Target, pantothenate kinase from Streptococcus: MSRTLTDARVELVTTDGFLYPNQTLIEQGILNRKGFPESYDMESLLNFLDRIKNGQDVDIPVYSHEVYDIVPEEKQSVKAADFVIVEGINVFQNPQNERLYITDFFDFSIYVDAAVDDIESWYLDRFLKMLSLAQNDPDSYYYRFTQMPIGEVESFAHQVWTSINLTNLQNYIEPTRNRAEVILHKTKNHEIDEIYLKNNFPLSKHKFSDIMV

Starting binder, a 69-residue miniprotein: DDDDDDDDDALAEALKELRRLNVPIAVSNFERIYDFDDEEERRRFRREIALLVARLYATNEDFRRRLAR

Backbone model:
């Protein structure tokens, strides 16, 4: 096995760090819109991309899903690397009234696709895991749900899925799918089984294993 | 075993060329909001994406031409 690929430096940057902090979202009246396009500091994201494209080392904010907020004393130091992967739900979205498009900063683009029912299942599993962790933490955002019957909690989680996450997917994320040069299909087991390559119309479908050794 | 050696050589050469280009890669990944952030899952994701890009560069003329632009 070649050590060349195992020695390649790959930086992974998530756009979650560019969410506005909860305090800012509260002041703007959009905390319940976290994850929607307006909840991201797009100017800071574009500045980061410009600096990375110019070979600069950059410190970026860190978001914690456990804390459910930006962690202001933590930074991710993004160093020069062989590949810089920028991952997020918003990497194909263009800010309104901007002359620069976020896609101008990327040389290659990938959309990770999955069945909506699988995504919903993963959402519920994560919600229930956070609930389980919160049973010993009265200060947790999820603690209030530990005091409810499980059926009511699952019903609430499903309502949040429908009104927020599915809405965001359908209105802002899924419409960007065709902007990607490559579409990867992810199975319920979090494995990539199929790849779609943008050559000519229609898209060319392949098994992922046929592309990878 | 010879096929594996040829594949490794092509991948190594593609990786060397990609390193000179400093390839920024955009990945739209909605399902991540619902997964736990596991460090080993993150490492696997990084390697799979880098390997995918290197393989496409090595074997697909259309993608190679786009990255050279």
């Amino acid at each position: 096995m070649s050590r060349t690929l195992t020695d390649a430096r790959v930086e992974l940057v998530t756009t979650d760090g560019f969410l506005y902090p909860n305090q800012t979202l509260i002041e703007q009246g959009i905390l319940n819109r976290k994850g929607f396009p307006e909840s991201y500091d797009m100017e800071s994201l574009l500045n980061f991309l410009d600096r990375i494209k110019n070979g600069q080392d950059v410190d970026i904010p860190v978001y914690s899903h456990e804390v459910y907020d930006i962690v202001p004393e933590e930074k991710q130091s993004v160093k020069a690397a062989d590949f810089v992967i920028v991952e997020g739900i918003n990497v194909f979205q263009n800010p309104q009234n901007e002359r620069l498009y976020i896609t101008d900063f990327f040389d290659f683009s990938i959309y990770v696709d999955a069945a909506v029912d699988d995504i919903e299942s993963w959402y519920l599993d994560r919600f229930l895991k956070m609930l389980s962790l919160a049973q010993n933490d009265p200060d947790s955002y999820y603690y209030r749900f530990t005091q409810m019957p499980i059926g009511e909690v699952e019903s609430f989680a499903h309502q949040v899925w429908t009104s927020i996450n599915l809405t965001n997917l359908q209105n802002y994320i899924e419409p960007t799918r065709n902007r990607a040069e490559v579409i990867l299909h992810k199975t319920k087991n979090h494995e990539i089984d199929e790849i779609y390559l943008k050559n000519n119309f229609p898209l060319s479908k392949h098994k992922f294993s046929d592309i990878m050794v | 075993d010879d096929d594996d050696d040829d594949d490794d050589d092509a991948l190594a050469e593609a990786l060397k060329e990609l390193r000179r280009l400093n390839v920024p890669i955009a990945v739209s990944n909605f399902e991540r909001i619902y997964d736990f952030d596991d460090e080993e899952e993150r490492r696997r994701f990084r390697r799979e994406i880098a390997l995918l890009v290197a393989r496409l560069y090595a074997t697909n003329e259309d993608f190679r031409r786009r990255l050279a632009r």

The site is an exposed part of the target's beta sheet. Binder residues 23–29 form a strand that pairs with target Val84–Gly88 on one side and Asp107–Val112 on the other. The following loop reaches the target's helices, while the binder's own helices cover a greasy patch around target Phe83 and Phe108. All structures and binding effects here are computed, not measured.

## Mutant 1

What would you expect R32E with Y34D to do to binding? Probably nothing, the prediction says.

Binder position 32 trades contact with target Glu87 for a backbone hydrogen bond to Arg126. Position 34 loses its ring and its packing against target Tyr123 and Asn165. The effects may offset each other, and the starting design remains the incumbent.

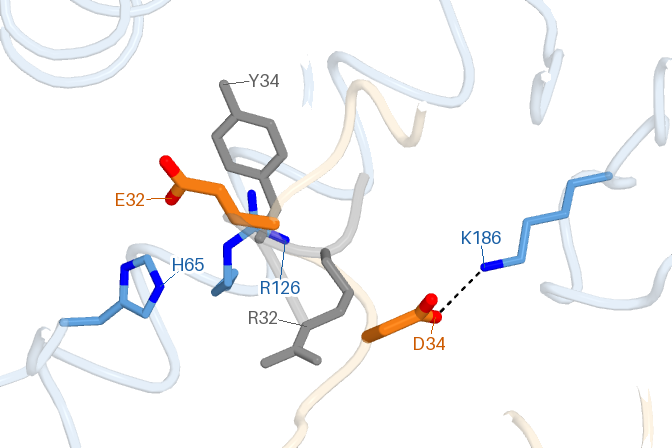
R32E and Y34D near target His65, Arg126 and Lys186, with the old binder laid onto the new pose, old side chains gray, new ones orange and target residues blue. Only one of the repeated predictions is pictured each time, with dashes for its possible hydrogen bonds; the text counts only contacts that most of the models share.

## Mutant 2

Would R32F be a gain or a loss for binding? A predicted gain.

The binder's arginine lay against target Glu87; phenylalanine instead nestles among Ile119, Trp122, Tyr123, Arg126 and Asn165. This partly aromatic surface plausibly suits a nonpolar ring better than a charged tip. R32F joins the incumbent.

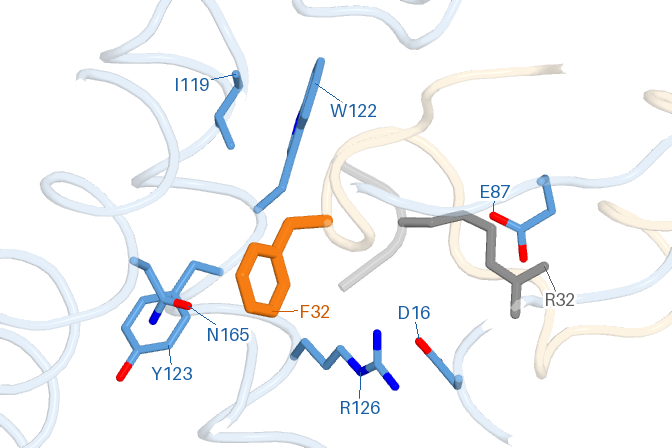
R32F with target Glu87, Ile119, Trp122, Tyr123, Arg126 and Asn165.

## Mutant 3

Does R46A do anything to binding at all? Not really; it is modelled as neutral.

Alanine on the binder's second helix still touches target Val10 and Leu12, so arginine's length and charge seem dispensable. The incumbent stays.

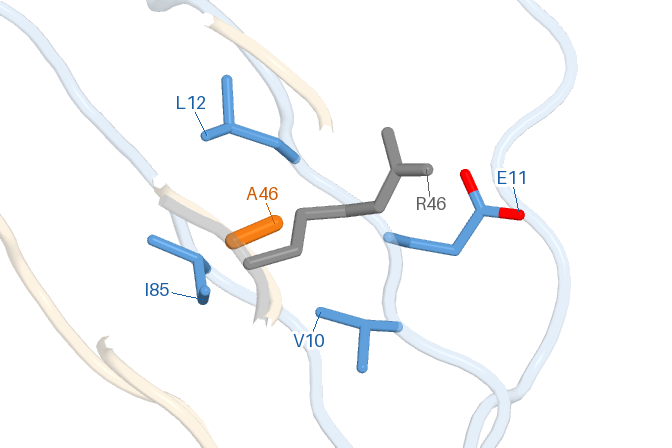
R46A beside target Val10 and Leu12.

## Mutant 4

Is the F30P, R66Q variant an upgrade or a downgrade? A predicted upgrade.

Just past the binder's strand, Pro30 keeps target Ile119 and Leu169, gives up Trp161, Asn165 and Ile173, and adds Tyr111. Its rigidity may steady the turn, and binder Ser28 gains hydrogen bonds to the target backbone at Gly88 and Ile89. In the third helix, Gln66 exchanges a salt bridge to target Glu181 for a hydrogen bond, and bonds to the backbone of Asp107 instead of Lys198. Both replacements are kept, their shares unknown.

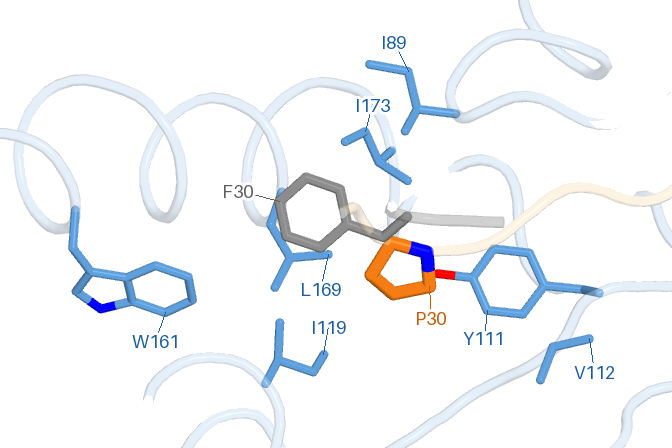
F30P among target Tyr111, Ile119, Trp161, Leu169 and Ile173.

## Mutant 5

Do R19K, N22G and R46K together render the binder less effective? No; about equally effective, as modelled.

Binder Lys19 still touches target Asp82 but lacks arginine's salt bridge. Position 22 only grazes the target before and after. Lys46 retains target Val10 and Leu12, adding a hydrogen bond to Val10's backbone. None is kept.

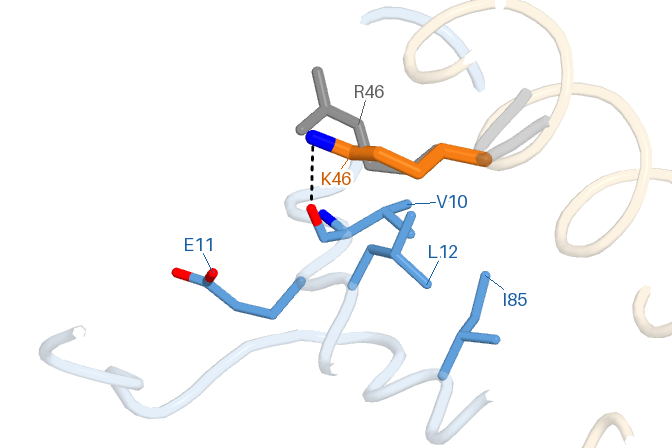
R46K beside target Val10 and Leu12.

## Mutant 6

What should S28V with L52Y do to binding? Probably weaken it greatly, by the prediction.

Binder Val28 adds nonpolar contacts but has no hydroxyl to bond with the backbone of target Gly88 and Ile89. Bulkier Tyr52 leaves target Leu184 for Val182, Ile195 and Ile211, keeping Met212. Lost hydrogen bonds or crowding could be responsible. The incumbent holds.

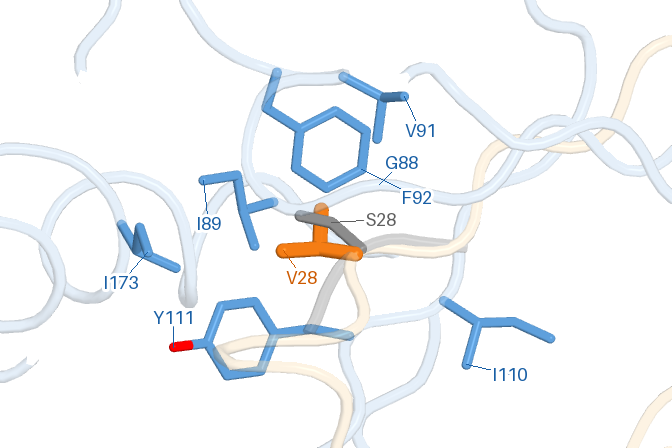
S28V near target Gly88, Ile89, Val91, Phe92 and Tyr111.

## Mutant 7

Would I25E with L56I be a gain or a loss? A large predicted loss.

Binder Ile25 sat against target Phe83, Ile85 and Phe108, and Leu56 against Phe108 and Leu197. The mutant cannot be placed reliably, so its contacts are unknown. Burying a charge in that greasy patch is a likely cost, though L56I may contribute. Both are dropped.

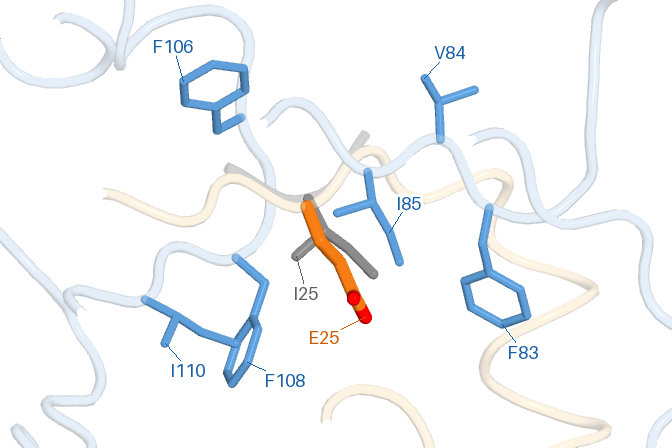
I25E with target Phe83, Ile85 and Phe108.

## Mutant 8

Do R19H, S28Y and N60V together do anything to binding? Yes, they are predicted to weaken it sharply.

Binder His19 loses hold of target Asp82, while Val60 gains packing on Phe108 and Leu197. Tyr28 reaches target Ile173 but forfeits serine's hydrogen bonds, and the binder shifts. Position 28 may need a small polar residue, although neither replacement there comes alone. The incumbent stands.

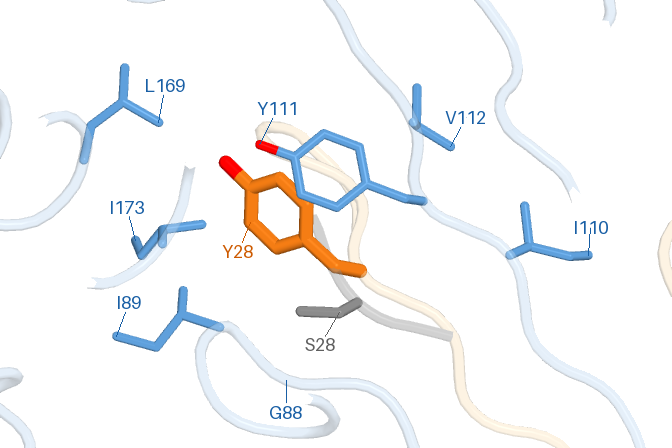
S28Y near target Gly88, Ile89, Tyr111 and Ile173.

## Mutant 9

Is the L18R, R46T variant an upgrade or a downgrade? A computed downgrade.

In the binder's first helix, Arg18 abandons target Phe83 for a salt bridge with Asp107. Thr46 moves from target Val10 and Leu12 to Ile85. The new charge pair apparently cannot repay the lost nonpolar packing, and neither replacement is kept.

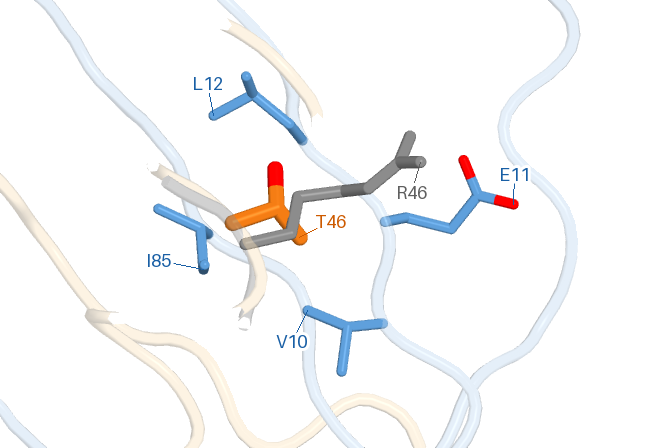
R46T with target Val10, Leu12 and Ile85.

## Mutant 10

Does E31G render the binder less effective? Yes, less effective in the prediction.

Binder Glu31 rests on target Ile89 and hydrogen-bonds to Asn165; glycine makes only glancing contact. Binder Ser28 also loses its side-chain hydrogen bonds, perhaps because the loop loosens. Glu31 stays.

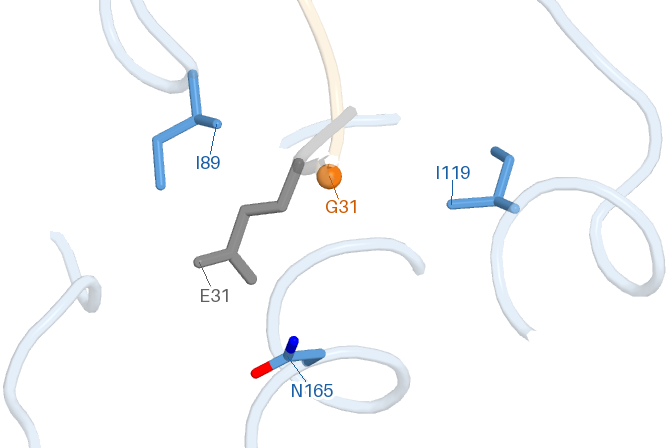
E31G near target Ile89, Ile119 and Asn165.

## Mutant 11

What would you expect from R19K with P24K? Probably stronger binding, as computed.

Binder Lys19 gives up the salt bridge but touches target Ala8 as well as Asp82. Lys24 keeps target Phe106, adds Lys53, and forms backbone hydrogen bonds with Asp107 and Phe108. Unlike proline, lysine has a backbone NH for strand pairing, a plausible explanation that this double replacement cannot prove. Both enter the incumbent.

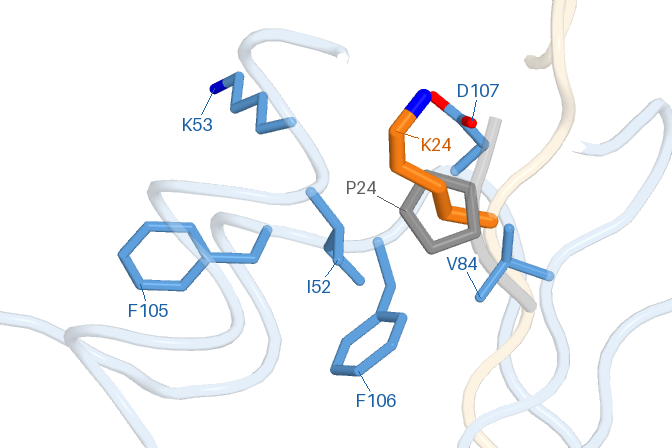
P24K near target Lys53, Phe106 and Asp107.

## Mutant 12

Would K16E, Y34Q and Q66F together be a gain or a loss? A modelled loss.

Binder position 16 has no lasting target contact either way. Gln34 bonds to target Glu87, surrendering tyrosine's contacts with Val112 and Arg126. Phe66 lies against target Phe108 and Glu181 but cannot make glutamine's hydrogen bonds, which may matter beside these acidic residues. The incumbent is unchanged.

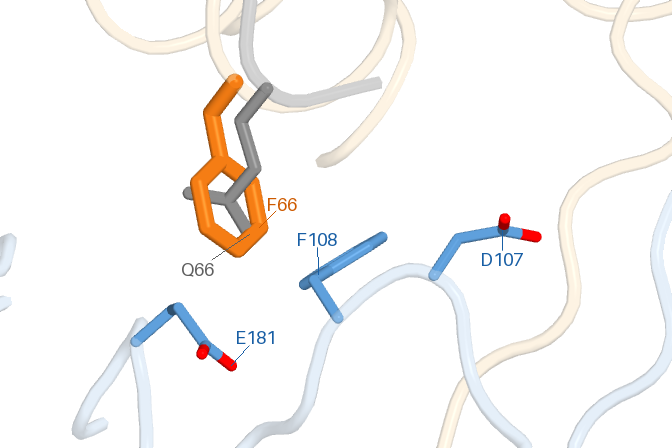
Q66F with target Asp107, Phe108 and Glu181.

## Mutant 13

Do F32A, L51F and L67I together affect binding at all? Yes, they are expected to weaken it greatly.

Binder Ala32 touches only target Gly88, vacating Ile119, Trp122, Tyr123 and Asn165. Phe51 keeps target Leu5 and Met212 but loses Met1, and Ile67 stays against Asp107. Given the earlier predicted gain from R32F alone, the missing ring is the leading suspect. All are discarded.

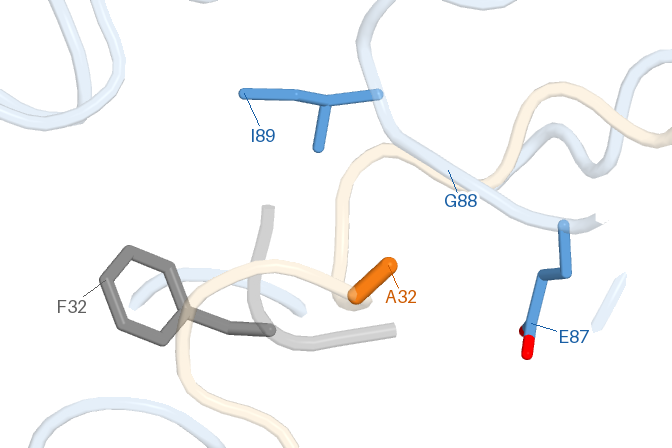
F32A near target Glu87, Gly88 and Ile89, with the old binder laid onto the new pose.

## Mutant 14

Is the R46V, A50V, F63V variant an upgrade or a downgrade? An upgrade, by the prediction.

Binder Val46 retains target Val10 and Leu12, and Val63 retains Phe108. Val50 extends alanine's contact with target Phe83 to Leu5 and Val10. Fuller packing of this nonpolar patch may explain the result, though no valine is tested alone. All three are carried forward.

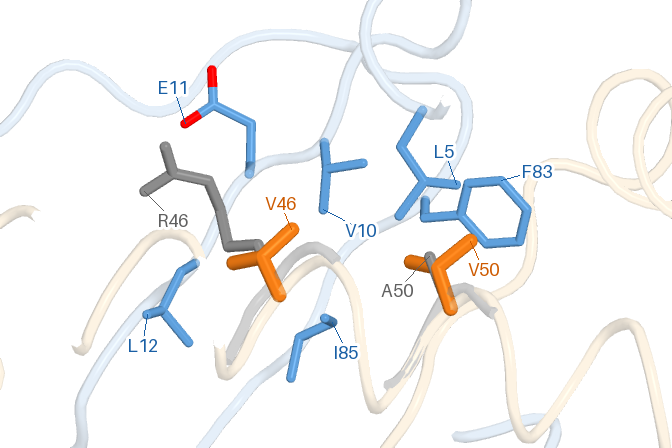
R46V and A50V against target Leu5, Val10, Leu12 and Phe83.

## Mutant 15

Do L18V and N22S render the binder less effective? Yes, less effective as computed.

Binder Val18 still meets target Phe83, with a shorter side chain. Ser22 loses asparagine's hydrogen bond to the backbone of target Ala81, and binder Ser28 loses its side-chain bonds too. Position 22 accepted glycine earlier, before the Ala81 bond formed, so the cause is uncertain. The incumbent stays.

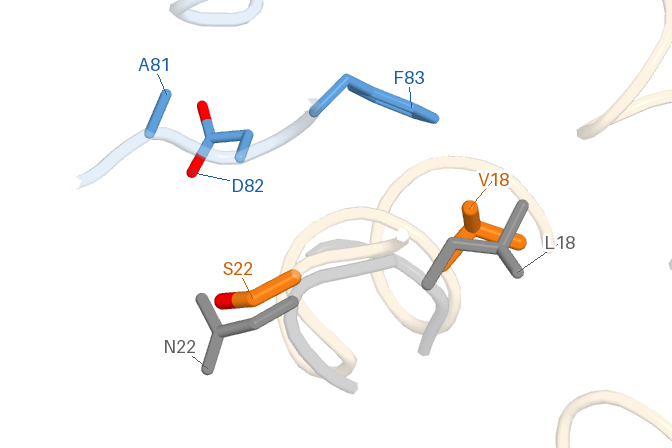
L18V and N22S near target Ala81, Asp82 and Phe83.

## What this target wants

Mutant 14 is the best design, predicted to bind far better than the start. It carries R19K, P24K, F30P, R32F, R46V, A50V, F63V and R66Q.

Its sequence: DDDDDDDDDALAEALKELKRLNVKIAVSNPEFIYDFDDEEERRRFVREIVLLVARLYATNEDVRRQLAR

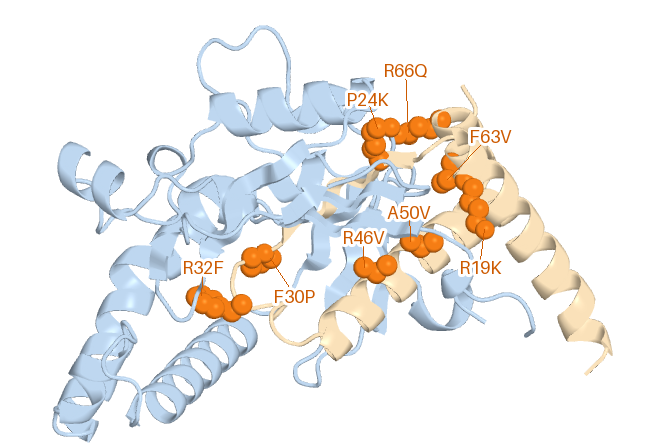
The final complex, with the target pale blue, the binder pale orange and side chains that differ from the start as orange spheres.

The predictions favor a binder strand paired along both edges, with a free backbone NH at 24, nonpolar Ile25 and small, polar Ser28. In the loop, the best evidence supports an aromatic ring at 32, against target Trp122 and Tyr123, and Glu31 bonding to Asn165.

Combined replacements suggest, less firmly, proline at binder position 30, leucine at 18 against target Phe83, valine at 50 and a hydrogen-bonding side chain at 66. Position 46 accepts several side chains that keep contact with target Val10 and Leu12. The predictions argue against glycine at 31 and, more tentatively, against charge at 18 or 25, larger residues at 28 and alanine at 32.